# A nanobody on the strands and loops of a CHRD domain

The surface covered by this nanobody belongs to a CHRD domain-containing protein from Alteromonadaceae. It consists of strands that display aliphatic side chains and tyrosines among several lysines, with short loops at their margins.

Target sequence: MRKHYLLLLSALLTTPLVINQAMAHGNTEPVHGGVVKIVGEYSFEMKAQGKEVSVWVFYDGEPLNASDLQLRLKVKGKGRKEVVTIPAREANEFTGPLDLAGIEQVLAMLTLEDGVSKIVGKYKL

Starting nanobody: QVQLQESGGGLVQAGGSLRLSCAASGSTVSGKVVTWYRQAPGKQREWVATMDTEGDTIYASSVEGRFTLSRDNAKNTVYLQMNSLKPEDTAVYYCNLLVGKTFYWGQGTQVTVSS

In silico complex, binder last:
């Protein structure tokens, strides 16, 4: 009993530290409870709430300035195929009306400050 | 250093086909984000197609169904097969590779589609 308990405590102590370091370092953990997609050093976090969609954009885990960028979402599924520009909000947030009911795929297209370069992430819903 | 060499451009009649190649050195194309862009005279550079790190392909609406992006890891080369070409496809085509934090660009290859 005592030997097994001490081994379990040692493993638990090392396991939380590894998990915390990975979570603190990695861009895969959502900050806003959404779904993260990583494209090189860029990442998207997308969350749908009702008939609105929010997307937060990051570079190397740091928020970008959405007002310098443009976000378009191309959605496809169940007879729907449309492209919607999502307005920039505060900080790295884009939020706007978009109902994802019945949507099977979302293509997030971020246009960078040069007005040309795209960072493209794909969500399968 | 990472270098990209595009090839396969040229003059073709409308309805024709071309295959563009992007040969990489200094990095593998496997597991990388590879993107094709194009720029027509007097227009901004536009996105054409992307292959993500998982090998999924995504196309601009203007080329979907006509263009196919593929990768040959043994040759360290990415291809853009362009079918049913239109005069509107006339542009310089650029290959782009994301390696770590850096986007690498080729010098481009001219595609001219005559009516």
């Amino acid at each position: 009993m005592r030997k097994h308990y001490l081994l379990l405590l040692s493993a638990l102590l090392t396991t939380p530290l590894v998990i915390n370091q990975a979570m603190a370092h990695g861009n895969t953990e959502p900050v806003h409870g959404g779904v993260v997609k990583i494209v090189g050093e860029y990442s998207f976090e997308m969350k749908a709430q009702g008939k609105e969609v929010s997307v937060w954009v990051f570079y190397d885990g740091e928020p970008l300035n959405a007002s310098d960028l443009q976000l378009r979402l191309k959605v496809k599924g169940k007879g729907r195929k449309e492209v919607v520009t999502i307005p920039a909000r505060e900080a790295n947030e884009f939020t706007g009306p978009l109902d994802l009911a019945g949507i099977e795929q979302v293509l997030a297209m971020l246009t960078l400050e040069d007005g040309v370069s795209k960072i493209v992430g794909k969500y399968k819903l | 250093q990472v270098q990209l060499q595009e090839s396969g451009g040229g003059l073709v009649q409308a309805g024709g086909s071309l295959r563009l190649s992007c040969a990489a050195s200094g990095s593998t194309v496997s597991g990388k984000v590879v993107t094709w862009y194009r720029q027509a005279p007097g227009k901004q550079r536009e996105w054409v197609a992307t292959m993500d790190t998982e090998g999924d392909t995504i196309y601009a609406s203007s080329v979907e169904g006509r263009f196919t992006l593929s990768r040959d890891n043994a040759k360290n080369t990415v291809y853009l097969q362009m079918n049913s070409l239109k005069p509107e496809d006339t542009a310089v085509y650029y290959c782009n590779l994301l390696v770590g934090k850096t986007f690498y660009w080729g010098q481009g290859t001219q595609v001219t589609v005559s009516s």

All structures and binding effects described here came from computational prediction, not from measurement. Residues are numbered sequentially along each chain, without an antibody numbering scheme.

At the outset, the binder's framework residues Y37, R45 and W47 lay against the target's V116, K118 and V120, while binder E64 formed salt bridges with target K74 and K76. The three CDR loops supplied further contacts. Each mutant was made from the current lead, meaning the best design up to that point, and was compared with it.

## 1. Position 58

The mutant with I to L at position 58 was predicted to bind about as well as the starting design, which remained the current lead. In CDR2, the isoleucine had rested on target L107, V120 and K122. Leucine, which branches one carbon farther from the backbone, kept K122 and exchanged the other two for G121. The site apparently accepted either arrangement.

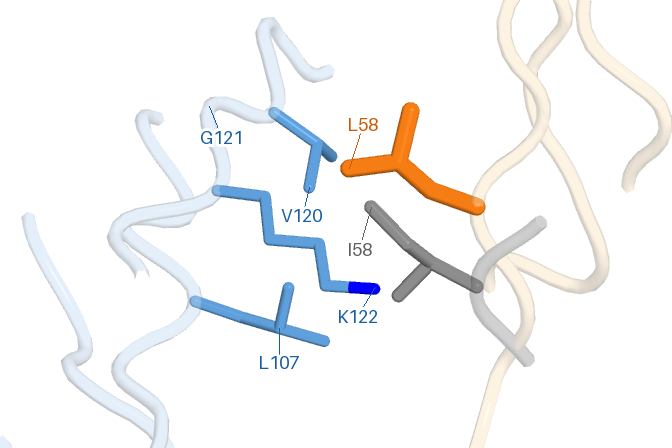
I to L at binder position 58, with the old side chain in gray, the new one in orange and target L107, V120, G121 and K122 in blue. These views use one predicted model apiece and draw its polar contacts as dashes; some don't hold up in repeat predictions, and the text doesn't count them.

## 2. Positions 56 and 100

With D to S at position 56 and G to E at position 100, modelled engagement of the target weakened, and the pair was set aside. Serine in CDR2 gave up the aspartate's salt bridge to target K124 and found no lasting partner. In CDR3, the glycine had grazed target G40 and E41, and the glutamate only grazed target E41 and Y59. Placing one carboxylate near another may have been costly, but the two effects could not be separated.

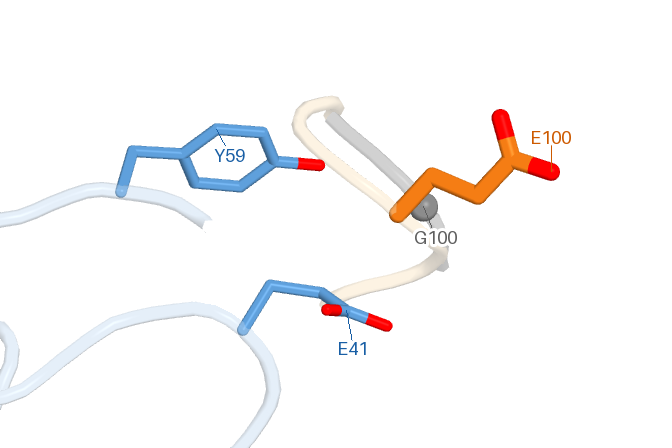
G to E at binder position 100 beside target E41 and Y59, with the old binder superimposed on the new pose.

## 3. Positions 56 and 101

Combining D to S at position 56 with K to R at position 101 had a favorable predicted effect on binding, and this mutant became the current lead. The salt bridge to target K124 was again lost. In CDR3, the lysine had leaned on target E41, whereas arginine lay against target Y59 and formed a salt bridge with target E113. Its flat, charged guanidinium group suits both an aromatic ring and a carboxylate. Since the serine appeared in this mutant and the previous one, the accompanying CDR3 substitutions probably explained their different outcomes.

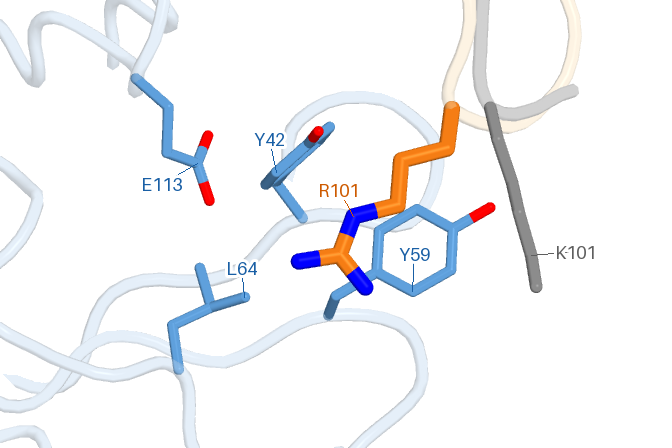
K to R at binder position 101 near target Y42, Y59, L64 and E113, with the old binder superimposed on the new pose.

## 4. Positions 96 and 103

After N to R at position 96 and F to Y at position 103, the predicted interface was far less stable, and neither substitution was kept. In the current lead, N96 brushed target S117, and F103 nestled against target L112, S117 and I119. A bulky charge or an added hydroxyl might have disturbed this largely nonpolar corner. The mutant could not be placed reliably on the target, however, so its contacts remained unknown.

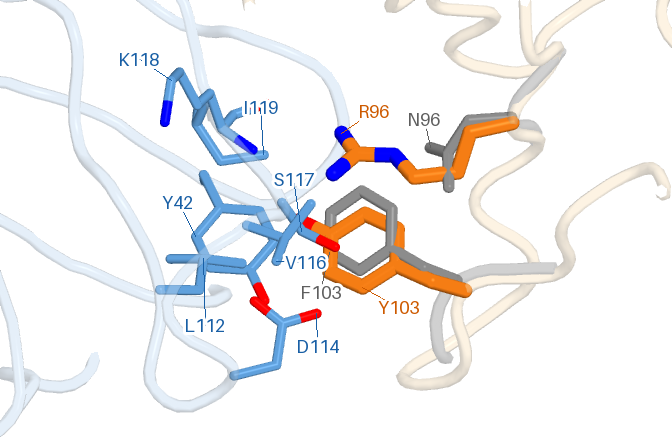
F to Y at binder position 103 and N to R at 96 near target L112, S117 and I119, with the mutant superimposed on the earlier design's pose.

## 5. Positions 100 and 103

Against the current lead, G to T at position 100 with F to M at position 103 was predicted to bind much more weakly, and was dropped. Threonine restricted the backbone where glycine had skimmed target E41 and Y59. Methionine replaced the rigid ring on target L112, S117 and I119 with a flexible chain. Either might have unsettled CDR3, but no trustworthy binding geometry emerged to show how.

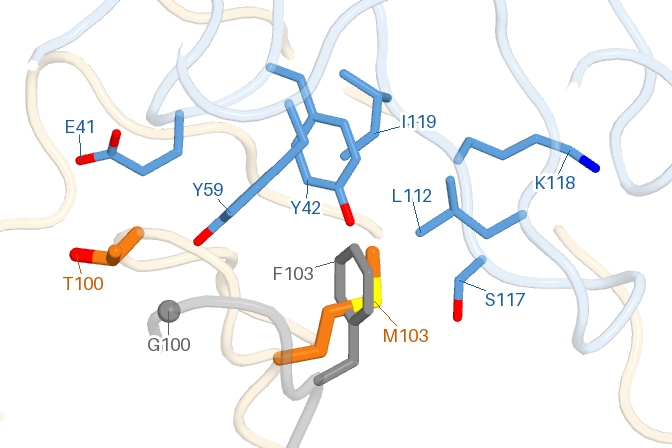
F to M at binder position 103 and G to T at 100, with target E41, Y59, L112, S117 and I119.

## 6. Position 53

The substitution of T to N at position 53 strengthened modelled engagement, giving a new current lead. The CDR2 threonine had made only glancing contact with target G40, while asparagine formed a hydrogen bond to that residue's backbone. A glycine leaves its main chain accessible, and the longer reach of the asparagine amide probably allowed the binder to use it. Here the gain could be assigned to a single substitution.

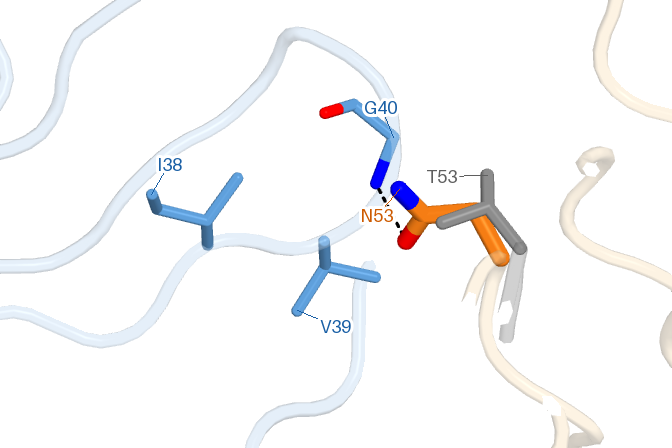
T to N at binder position 53 beside target I38, V39 and G40.

## 7. Positions 58 and 100

The computed effect of I to V at position 58 with G to E at position 100 was strongly unfavorable, and the current lead stood. Valine retained target L107, V120 and K122, losing only the isoleucine's contact with G121. Glutamate, like the glycine before it, made marginal contact with target E41 and Y59. These small differences did not explain so large a decline, although repulsion from target E41 was again a possibility.

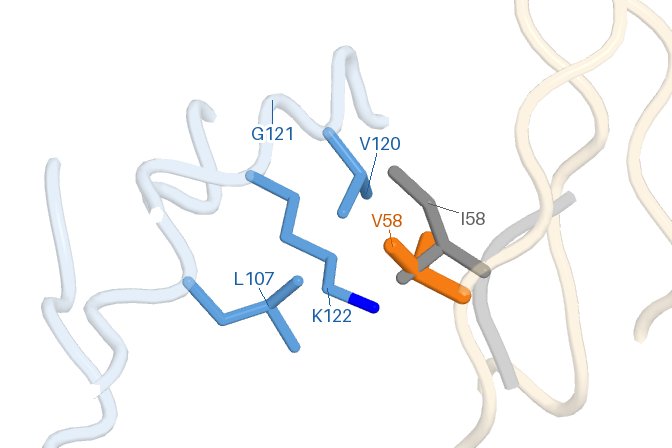
I to V at binder position 58 with target L107, V120, G121 and K122.

## 8. Positions 58 and 101

Following I to V at position 58 and R to L at position 101, the interface was predicted to be much less stable, and the mutant was discarded. The first substitution shortened a side chain lying on target L107, V120, G121 and K122. The second removed a long, positively charged one from target Y59. The modelled placement was too uncertain to reveal new contacts or to apportion the loss.

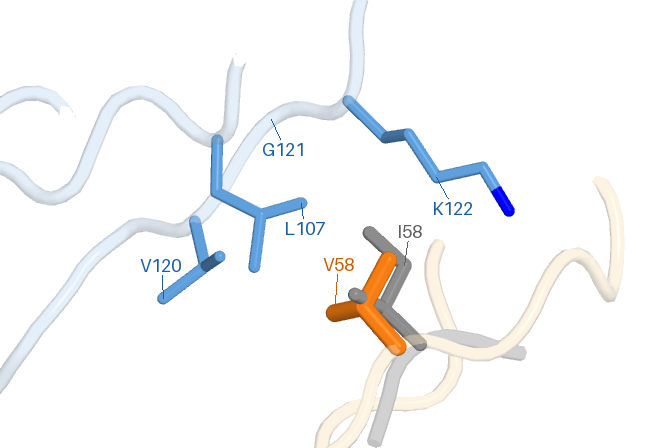
I to V at binder position 58, shown against target L107, V120, G121 and K122.

## 9. Position 98

The mutant with L to K at position 98 had far weaker predicted binding than the current lead and was not retained. This CDR3 leucine had rested against the ring of target Y42. No dependable complex was obtained with lysine. A reasonable inference was that the site needed a compact nonpolar group, since shielding a charged amine from water is costly.

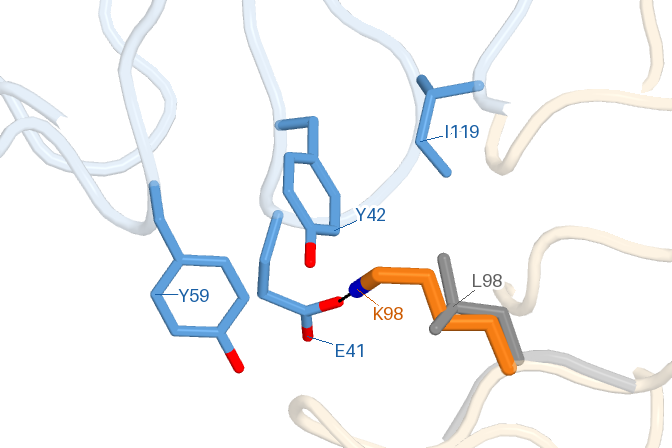
L to K at binder position 98 among target E41, Y42, Y59 and I119.

## 10. Position 101

With R to V at position 101, predicted engagement fell sharply, leaving the current lead in place. Valine still touched target Y59, as arginine had. Elsewhere, binder E54 gained a salt bridge to target K37, and binder I58 lost contact with target G121. These shifts did not readily account for the decline. Length or positive charge at position 101 probably mattered beyond simple contact with the ring.

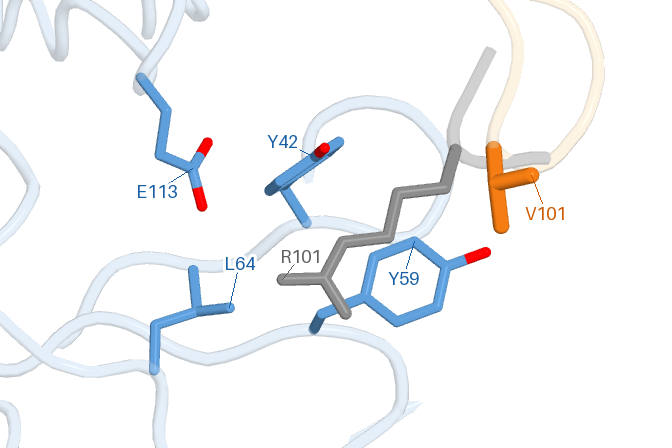
R to V at binder position 101 near target Y42, Y59, L64 and E113.

## 11. Positions 50 and 101

Pairing T to S at position 50 with R to L at position 101 was markedly unfavorable for predicted binding, and both were left behind. Serine removed a methyl group from a CDR2 residue that lightly touched target V120, and leucine replaced the arginine on target Y59. The mutant's position on the target was unresolved. The result agreed with a poor tolerance for aliphatic residues at 101, but left the serine's own effect open.

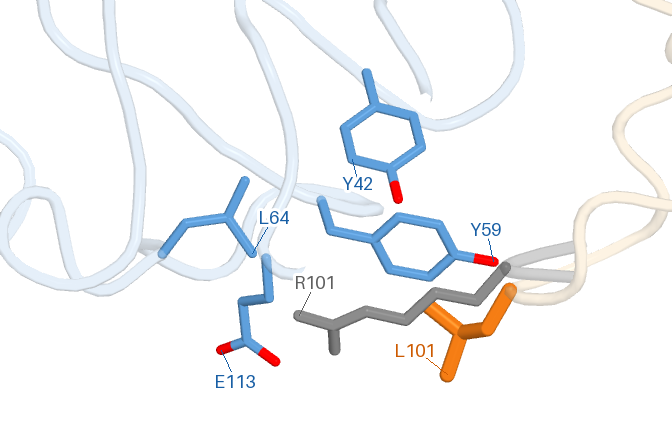
R to L at binder position 101 near target Y42, Y59, L64 and E113.

## 12. Position 33

After V to A at position 33, the modelled interface was far less stable, so valine was kept. It had packed from CDR1 against target V39, which alanine could scarcely reach. The hydrogen bond from binder N53 to the backbone of target G40 also disappeared. The valine pair therefore seemed to provide nonpolar contact and to support the polar interaction next to it.

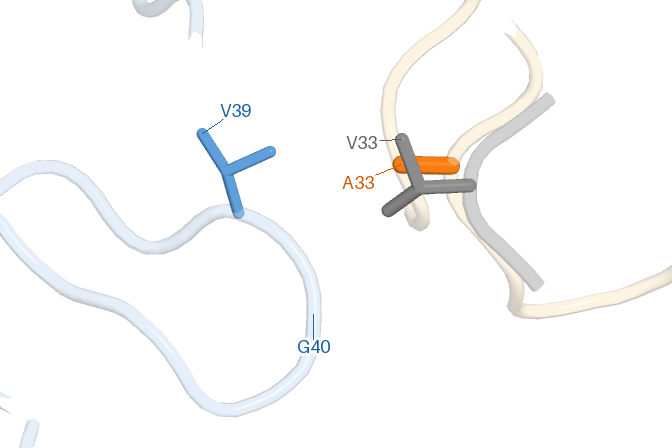
V to A at binder position 33 beside target V39 and G40.

## 13. Positions 58 and 101

Relative to the current lead, I to S at position 58 with R to K at position 101 was predicted to bind more strongly, and it took over that role. Serine kept only target L107 among the isoleucine's partners. The restored lysine lay against target Y59 and added a backbone hydrogen bond with it.

Elsewhere, binder Y37 gained contact with target V116 and S117, binder E54 formed a salt bridge with target K37, and binder W105 left target V116. The nanobody may have settled slightly differently on the surface, though neither substitution could be credited alone.

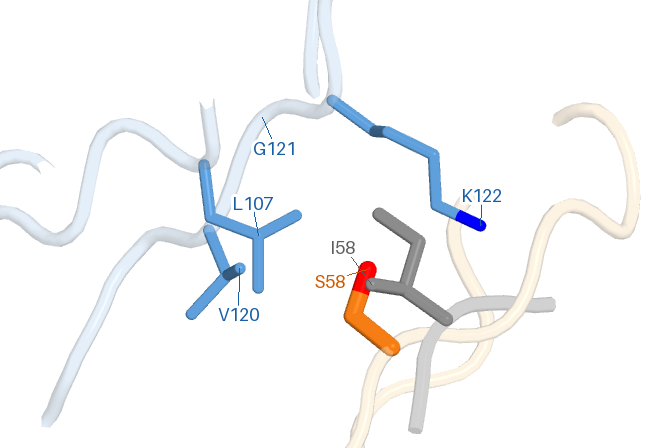
I to S at binder position 58 with target L107, V120, G121 and K122.

## 14. Positions 100 and 103

In this background, G to T at position 100 with F to M at position 103 reduced predicted engagement, and the pair was not adopted. Threonine remained at the fringe of target E41 and Y59, losing the glycine's faint contact with target Y42. Methionine kept target S117 but missed L112 and I119. The loss of these nonpolar partners offered a likely explanation, although the threonine may have contributed.

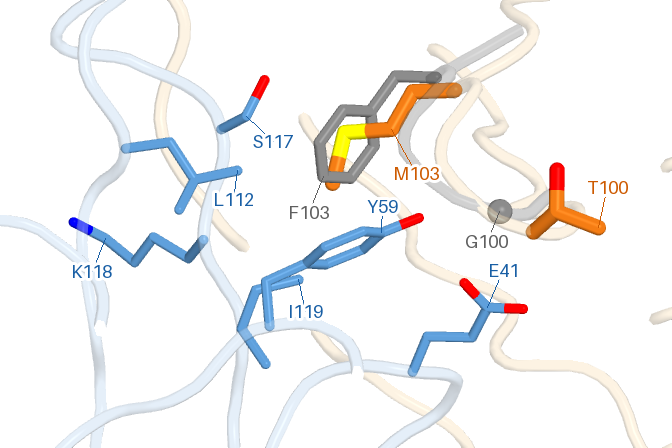
F to M at binder position 103 and G to T at 100, near target E41, Y59, L112, S117 and I119.

## 15. Positions 50 and 53

The joint effect of T to I at position 50 and N to V at position 53 was computed to be very unfavorable, and the current lead was unchanged. Isoleucine packed on target V120, as threonine now did. Valine, with no polar side-chain group, lost the hydrogen bond to target G40 and merely brushed target I38 and G40. Binder W105 regained target V116, while binder Y37 lost target S117. The missing hydrogen bond was a plausible cause, given the earlier gain from asparagine, but was not tested alone here.

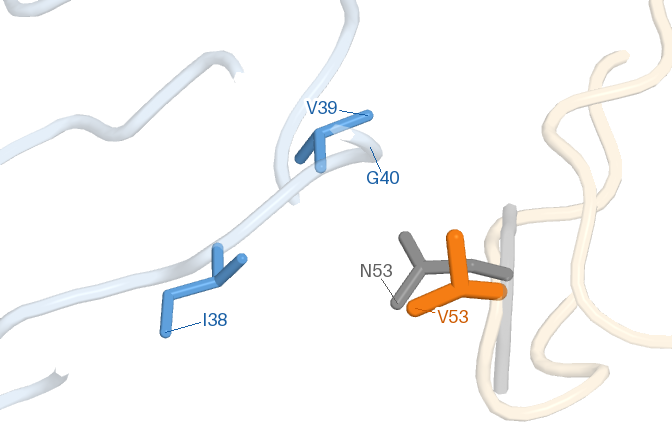
N to V at binder position 53 beside target I38, V39 and G40.

## 16. Position 101

With K to V at position 101, the predicted interface was much less stable, and lysine stayed. Valine preserved packing on target Y59 but lost the backbone hydrogen bond. The salt bridges from binder D52 and E54 to target K37 were also lost. Valine had now fared poorly as the sole replacement for both arginine and lysine, suggesting that this site near target E41 preferred a long, basic side chain.

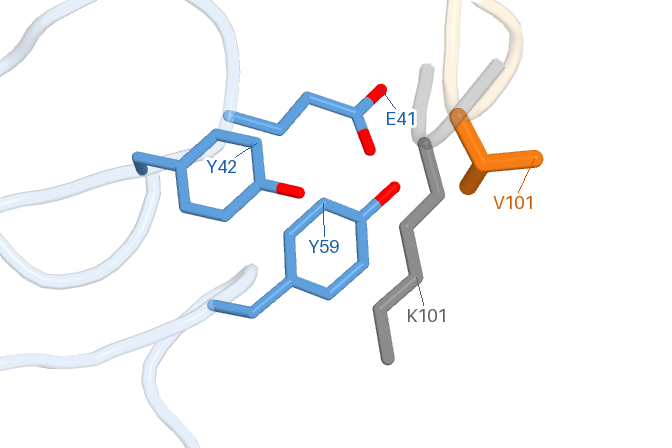
K to V at binder position 101 with target E41, Y42 and Y59.

## 17. Positions 58 and 103

The mutant with S to V at position 58 and F to H at position 103 was weaker than the current lead in predicted binding and was not carried forward. Valine added target V120 and K122 to the serine's contact with L107. The smaller, more polar histidine ring kept target L112 and S117 but lost I119. Binder Y37 lost its packing on target V116 and S117, binder E54 lost its salt bridge to target K37, and binder W105 returned to target V116. Any benefit from extra packing at 58 was evidently outweighed.

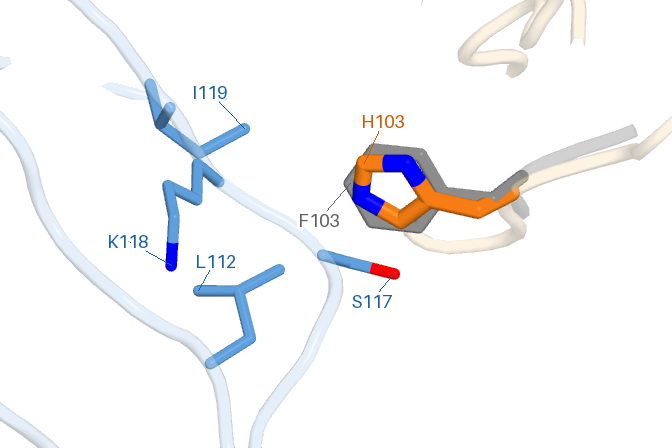
F to H at binder position 103 with target L112, S117, K118 and I119.

## The resulting design

The best design overall was mutant 13, with a confidently modelled interface and far better predicted binding than the start. It carried T to N at position 53, D to S at position 56 and I to S at position 58. Position 101 had returned to its original lysine.

Final nanobody: QVQLQESGGGLVQAGGSLRLSCAASGSTVSGKVVTWYRQAPGKQREWVATMDNEGSTSYASSVEGRFTLSRDNAKNTVYLQMNSLKPEDTAVYYCNLLVGKTFYWGQGTQVTVSS

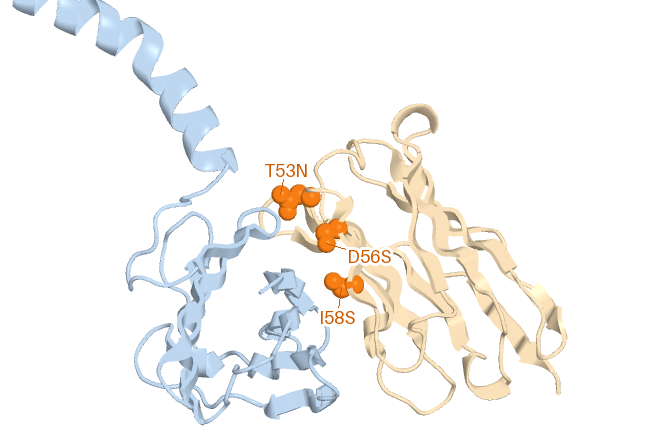
The whole final complex, with the target in pale blue, the binder in pale orange and side chains that differ from the start as orange spheres.

## What this target asked of a binder

The predictions favored nonpolar contacts supported by well-placed polar groups. Single substitutions gave the clearest evidence: binder V33 against target V39, binder L98 against target Y42, an asparagine at 53 reaching the backbone of target G40, and a long, basic side chain at 101 beside target Y59. Paired substitutions also pointed to keeping glycine at 100 and phenylalanine at 103, the latter spanning target L112, S117 and I119. Position 58 did not need to be large, and the salt bridge from position 56 could be given up.

Other contacts in the final model were never varied directly. Binder Y37, R45 and W47 covered the target stretch from V116 to V120, and binder T57, Y59 and S61 made hydrogen bonds with target K122 or K74. Acidic side chains met the target's lysines, with binder D52 and E54 at K37 and binder E64 at K74 and K76.

The predictions argued against shrinking binder position 33, putting lysine at 98, or using an aliphatic residue at 101. Less decisively, they disfavored valine at 53, glutamate or threonine at 100, and polar or flexible replacements for the ring at 103.